The target is a GIY-YIG nuclease family protein from a Bacteroidota bacterium.

Target sequence: MAFFVYILYSEKIDRYYIGYSENPMLRLNTRHNLGKVKATKNGIPYRMVKMKEFGSEVLAMTEEKRLKKMKSRVYLEKLIQGNW

Starting binder: QTAQERKNLKQEKKDLLELLNILAKRSKDNPEFQKKVKKYKKMVRKAKDLDDAFTAFVKISALMDEVQAAEAQ

In silico complex, binder last:
Amino acid sequence: MAFFVYILYSEKIDRYYIGYSENPMLRLNTRHNLGKVKATKNGIPYRMVKMKEFGSEVLAMTEEKRLKKMKSRVYLEKLIQGNW
Amino acid sequence: QTAQERKNLKQEKKDLLELLNILAKRSKDNPEFQKKVKKYKKMVRKAKDLDDAFTAFVKISALMDEVQAAEAQ
Repeated sequence: MAFFVYILYSEKIDRYYIGYSENPMLRLNTRHNLGKVKATKNGIPYRMVKMKEFGSEVLAMTEEKRLKKMKSRVYLEKLIQGNW
Repeated sequence: QTAQERKNLKQEKKDLLELLNILAKRSKDNPEFQKKVKKYKKMVRKAKDLDDAFTAFVKISALMDEVQAAEAQ
């Protein structure tokens, strides 16, 4: 069973959102961009800019937690641009 | 380096060490992976800024891929 950590970007508010899901594209299209997720509602539309597959929910949750605490946009953009 | 940057680095080091502990647990029967975990913990502890921490993360991410690939075998 695969878990993904994913990064969305909103051009509207110029912000990134980090989440995890077994199906990030489904969650983006049927939840985030339909206004069903409080955290991303104000920035619709979002687009997927990066995701990484994990074979363990523990690893995916740990990585999502780490990235959500990240206070450096430069760090996030380096991760998006390069190898995750 | 500002107070906020120092706080961000401290949190990043904590999170990177947590990832390495998880990888060590998942690979306890693999001595080569254990050696890499120890090496990368030293790299994380020595990091002086977020650029150093990112360099360490690139190594940790590659190790994550190796551990997960070995589990799929």

All structures and outcomes described here are computed predictions, and none has been measured in an experiment.

## Round 1: E18V

In the starting design, our initial reference, Glu18 of the binder's first helix packs against target Thr62. Mutating it to valine is expected to hurt binding.

Val18 only grazes Thr62, and two other contacts disappear: binder Asn8 with target Lys71, and the packing of binder Glu12 on target Tyr75. Valine is shorter, uncharged and less suited to a helix, any of which could explain the loss. The reference stays as it is.

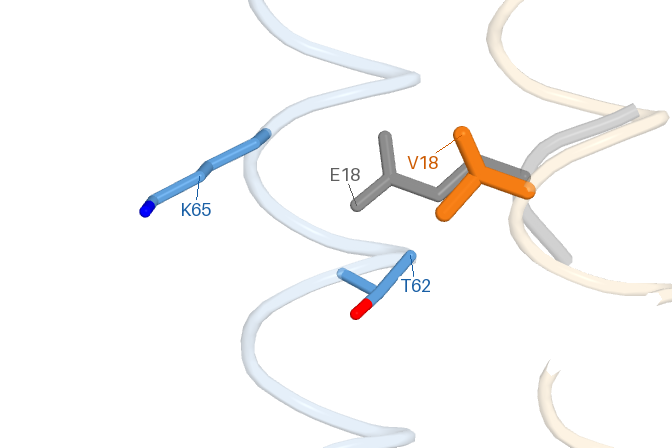
E18V beside target Thr62 and Lys65, with the old side chain in gray, the new one in orange and target residues in blue. Dashes in these pictures mark polar contacts in a single prediction; only those that persist from model to model count as bonds in the text.

## Round 2: M64K

Met64, in the binder's third helix, rests on Phe54 in a strand of the target. With lysine in its place, the modelled interaction gets much weaker.

The variant has no reliable bound structure, so its contacts cannot be read. Lysine is about as long as methionine, but it probably pays a price for bringing a charge to a nonpolar ring. Met64 is kept.

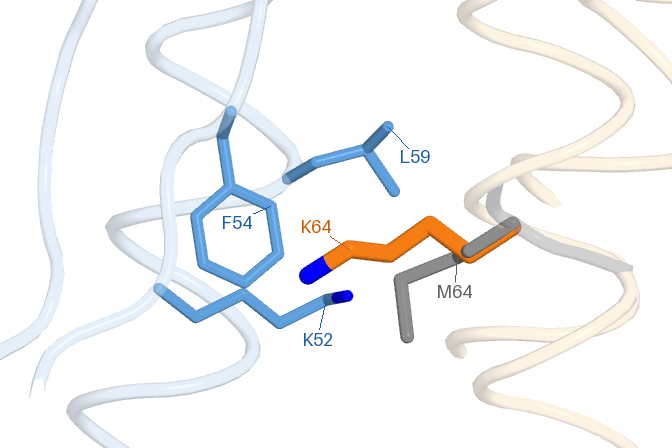
M64K laid onto the earlier design's pose, with target Lys52, Phe54 and Leu59.

## Round 3: L16Q

Leu16, in the first helix, packs against target Arg66. Replacing it with glutamine is predicted to be helpful.

Gln16 no longer packs on the arginine and only brushes target Tyr75, so the contacts do not explain the gain. Perhaps a polar amide suits these charged surroundings better than a hydrocarbon. The design with L16Q becomes the reference.

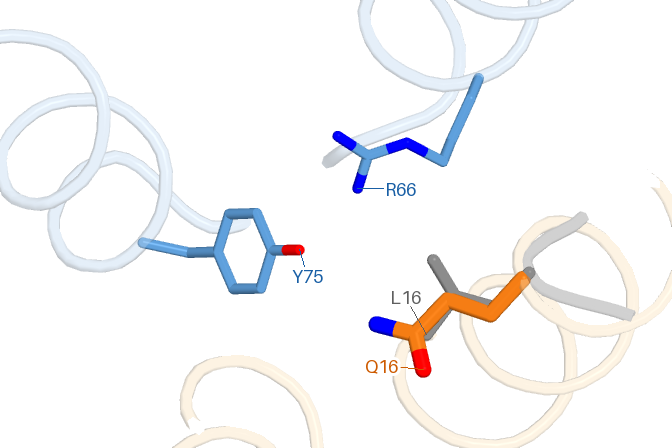
L16Q with target Arg66 and Tyr75.

## Round 4: E12L

Binder Glu12 lies against target Arg66, Met70 and Tyr75, forming a salt bridge with the arginine and a hydrogen bond with the tyrosine. A leucine here is expected to hurt badly.

The prediction no longer settles on a placement for the binder. Leucine could offer packing, but neither polar bond, which suggests that the carboxylate is what anchors this position. The mutation is dropped.

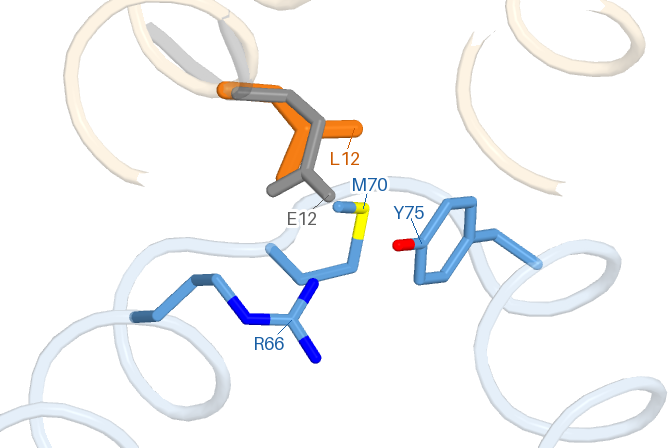
E12L superimposed on the earlier design's pose, with target Arg66, Met70 and Tyr75.

## Round 5: F54I

The binder's own Phe54, in the third helix, packs against target Tyr75, Lys78 and Leu79. Changing it to isoleucine is predicted to be very harmful.

No dependable complex emerges. Both residues are hydrophobic, but a smaller side chain that branches near the backbone probably cannot cover the surface that a flat ring does. The phenylalanine stays.

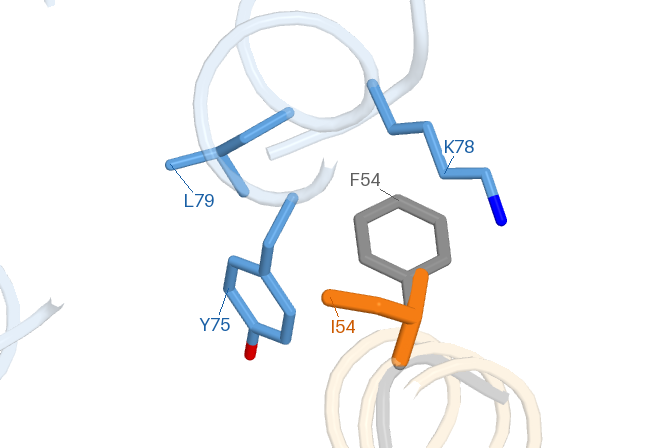
F54I laid onto the earlier design's pose, with target Tyr75, Lys78 and Leu79.

## Round 6: D15K

Asp15, in the first helix, touches target Arg66 and forms a salt bridge with target Lys69. When lysine reverses its charge, the modelled interaction gets far weaker.

The bound arrangement becomes uncertain. The likely cause is the loss of an acid beside two basic residues, perhaps compounded by repulsion from the new positive charge. The reference is unchanged.

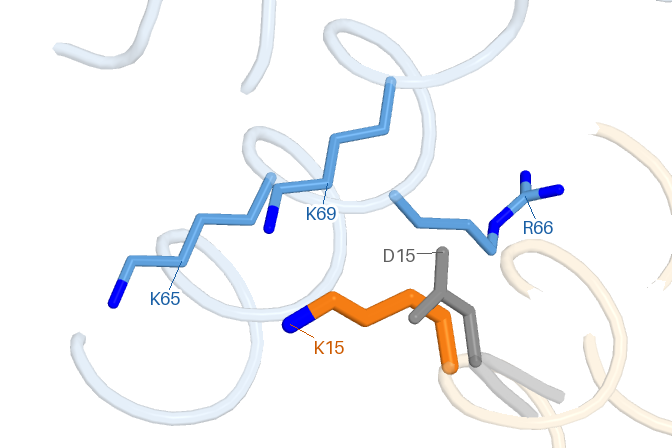
D15K with target Lys65, Arg66 and Lys69.

## Round 7: F57Q

Phe57, in the binder's third helix, sits against target Glu63, Arg66, Leu79 and Trp84. Glutamine at this position is expected to hurt severely.

The variant cannot be placed on the target with confidence. A small polar amide is presumably a poor substitute for a ring that meets leucine, tryptophan and the carbon chains of two charged residues. Phe57 is retained.

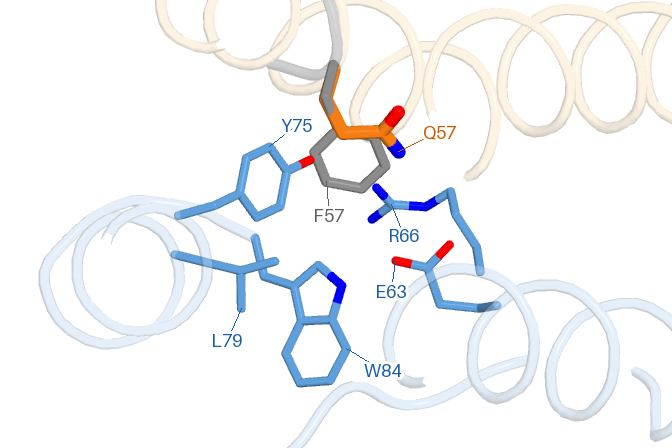
F57Q with target Glu63, Arg66, Tyr75, Leu79 and Trp84.

## Round 8: F57M

The same Phe57, with its contacts to target Glu63, Arg66, Leu79 and Trp84, now becomes methionine. This mutation is predicted to be strongly harmful.

Of those partners, Met57 keeps only Arg66. Binder Ser61 gains a hydrogen bond to target Lys52, but binder Glu12 stops packing on target Tyr75 and binder Ile22 leaves target Val58. Nonpolar character alone seems insufficient, and the site probably needs the breadth and rigidity of a ring. The mutation is discarded.

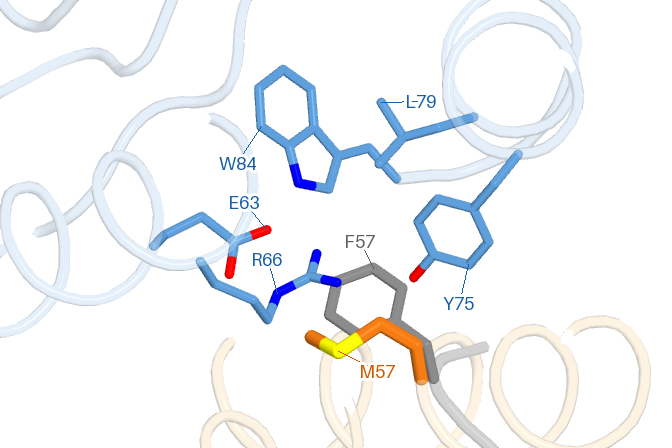
F57M with target Glu63, Arg66, Tyr75, Leu79 and Trp84.

## Round 9: D15Y

Binder Asp15, which contacts target Arg66 and pairs with target Lys69, is changed to tyrosine. The modelled interaction gets much weaker.

There is no trustworthy bound structure to inspect. Since a neutral residue fares poorly just as lysine does, the missing negative charge is the simplest shared explanation, although both replacements are also bulkier than aspartate. Asp15 remains.

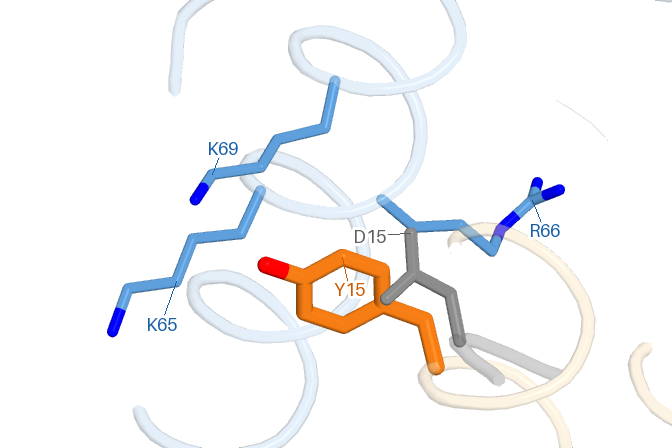
D15Y with target Lys65, Arg66 and Lys69.

## Round 10: N8V

Asn8, early in the first helix, packs against Lys71 in a target loop. Substituting valine is expected to hurt a great deal.

The prediction finds no convincing way to dock this variant. One packing contact hardly accounts for so large an effect, though a polar side chain may simply be the better neighbour for lysine. Asn8 is kept.

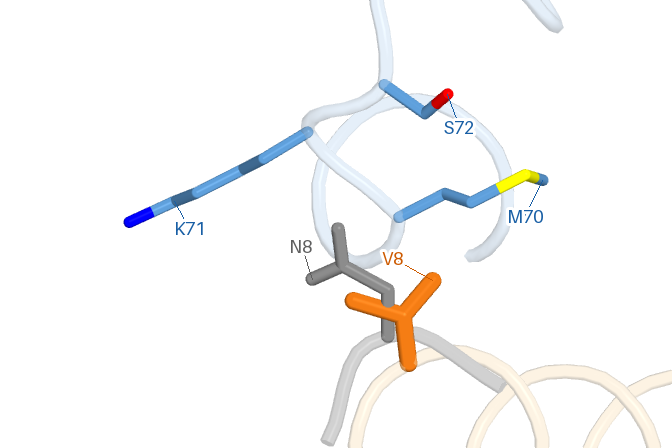
N8V superimposed on the earlier design's pose, with target Met70, Lys71 and Ser72.

## Round 11: R26M

In the reference, Arg26 of the first helix makes a hydrogen bond to Ser56 in a target loop. With methionine instead, the modelled interaction gets much stronger.

Met26 gives up the hydrogen bond and packs on target Ser56 and Leu59. The gain may come from that packing, or from removing a bulky positive group next to a nonpolar patch on a target already rich in lysine and arginine. The new reference carries L16Q and R26M.

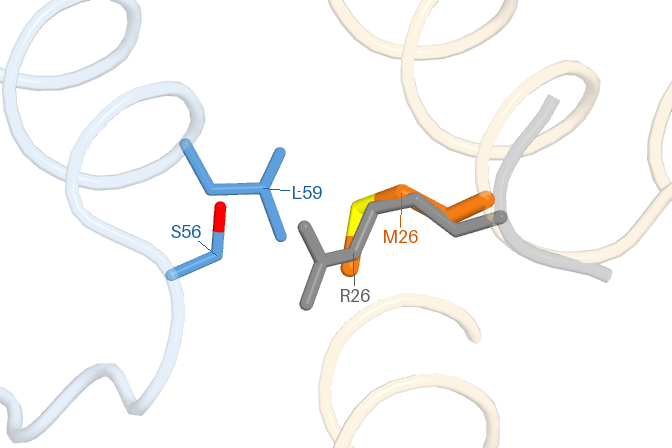
R26M with target Ser56 and Leu59.

## Round 12: M26T

Binder Met26, now resting on target Ser56 and Leu59, is shortened to threonine. The mutation is predicted to be harmless, leaving binding about the same.

Thr26 makes no lasting contact with the target, and binder Gln68 loses its hydrogen bond to the backbone of target Ser56. If methionine's packing is so dispensable, the previous gain probably came mostly from removing arginine. With no advantage to threonine, Met26 stays.

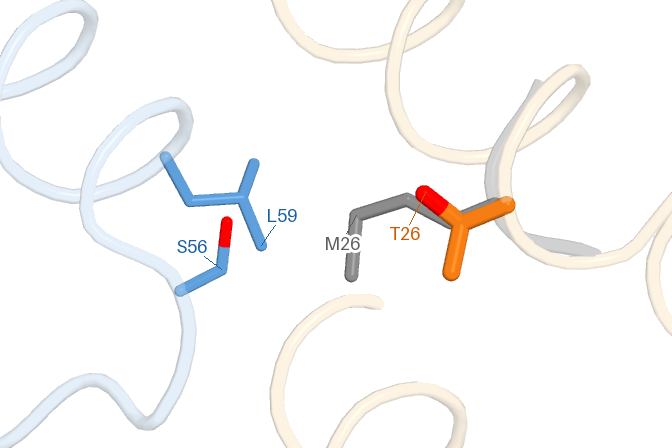
M26T with target Ser56 and Leu59.

## Round 13: T55D

Thr55, in the binder's third helix, has no consistent contact with the target. Turning it into aspartate is expected to help binding.

Asp55 also stays clear of the target, and binder Leu50 stops packing on target Tyr75, so direct contacts offer no explanation. Longer-range attraction to the positively charged target is one possibility. T55D joins L16Q and R26M in the reference.

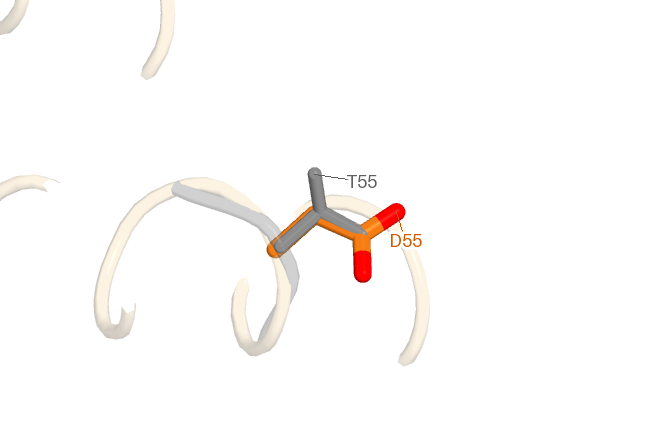
T55D, with no target residue close enough to be drawn.

## Round 14: L23M

Leu23, in the first helix, packs against target Leu59. Exchanging it for methionine is predicted to be harmless, with no clear benefit either.

Met23 makes only glancing contact with that leucine, while binder Met64 begins to pack on it. The two shifts may offset each other. The reference keeps Leu23.

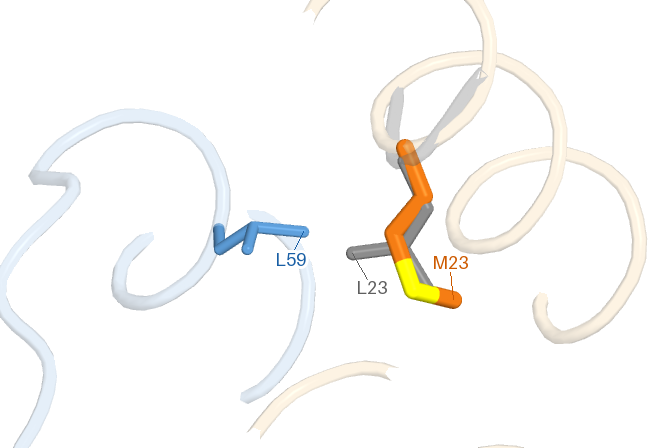
L23M with target Leu59.

## Round 15: Q68W

Gln68, late in the third helix, packs on target Phe54 and Leu59 and makes hydrogen bonds to the backbone of target Gly55 and Ser56. With tryptophan here, the modelled interaction gets weaker.

Trp68 lies against target Glu53, Phe54 and Gly55, and binder Met64 picks up target Leu59, but both backbone hydrogen bonds are gone. The new packing apparently fails to replace an amide that matches the loop's polar groups. Gln68 is retained.

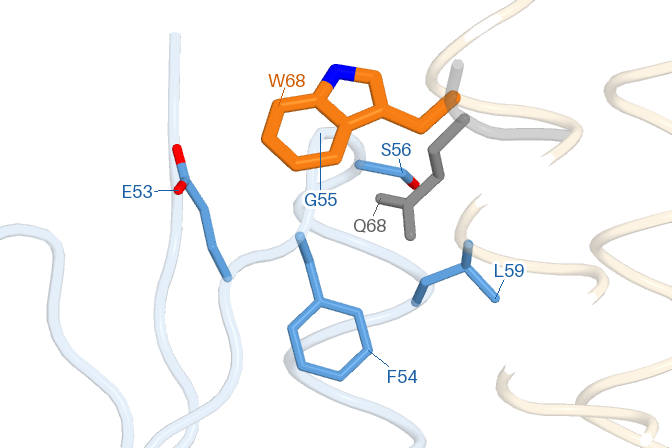
Q68W with target Glu53, Phe54, Gly55, Ser56 and Leu59.

## Round 16: F57Y

Binder Phe57, still packed against target Glu63, Arg66, Leu79 and Trp84, gains a hydroxyl by becoming tyrosine. This is expected to hurt, though less than glutamine or methionine did in their rounds.

Tyr57 keeps all those partners and adds hydrogen bonds to Glu63 and Trp84. Elsewhere, binder Leu50 gains target Tyr75 and binder Met64 gains target Leu59, while binder Met26 loses target Ser56. The contacts alone do not explain the decline. Keeping the ring probably limits the damage, but stripping water from the hydroxyl may cost more than its bonds return. Phe57 stays.

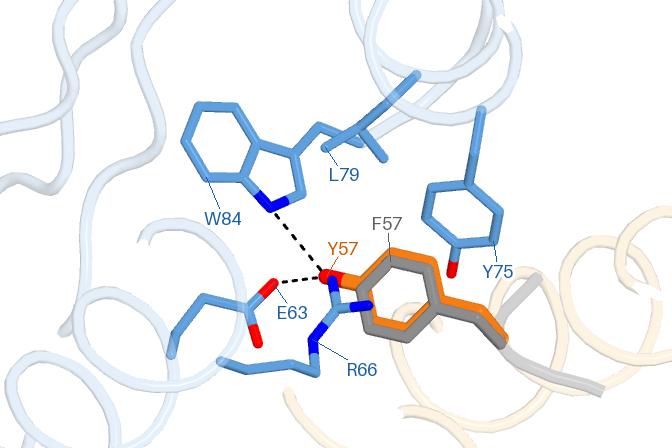
F57Y with target Glu63, Arg66, Tyr75, Leu79 and Trp84.

## The final design

The best design overall carries L16Q, R26M and T55D. Its modelled interaction is much stronger than that of the starting binder, and its interface is predicted with confidence.

Final binder: QTAQERKNLKQEKKDQLELLNILAKMSKDNPEFQKKVKKYKKMVRKAKDLDDAFDAFVKISALMDEVQAAEAQ

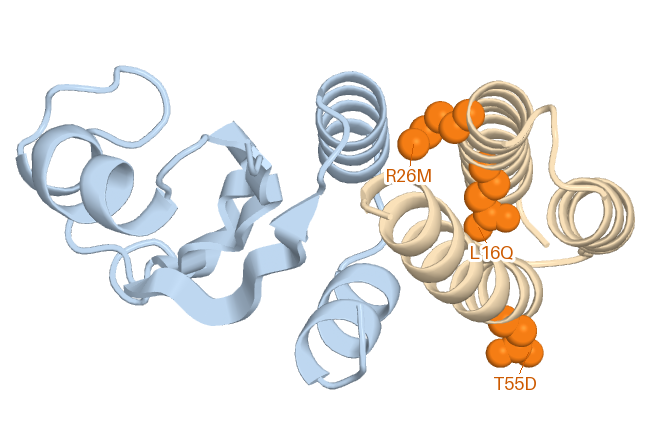
The whole final complex, with the target in pale blue, the binder in pale orange and the side chains that differ from the start as orange spheres.

## What the predictions favor

Along the binder's first helix, the predictions favor acids facing the target's basic residues: Glu12 with target Arg66, Asp15 with target Lys69, and Glu18, which pairs with target Lys65 in the final model. Polar Asn8 and Gln16 are preferred to the hydrophobic alternatives tried. Near target Leu59, binder position 23 accepts leucine or methionine, and position 26 does better with uncharged methionine or threonine than with arginine.

Along the third helix, they favor phenylalanine at binder positions 54 and 57, against the surface around target Tyr75, Leu79 and Trp84. They also favor nonpolar Met64 against target Phe54, and the amide of Gln68 on the backbone of target Gly55 and Ser56. Aspartate is preferred to threonine at binder position 55, even without direct contact.

The changes to avoid, according to the predictions, are removing the first helix's interface acids, placing positive charge at binder positions 15, 26 or 64, replacing either interface phenylalanine with a smaller residue, adding a hydroxyl to the ring at position 57, and trading Gln68's hydrogen bonds for bulk.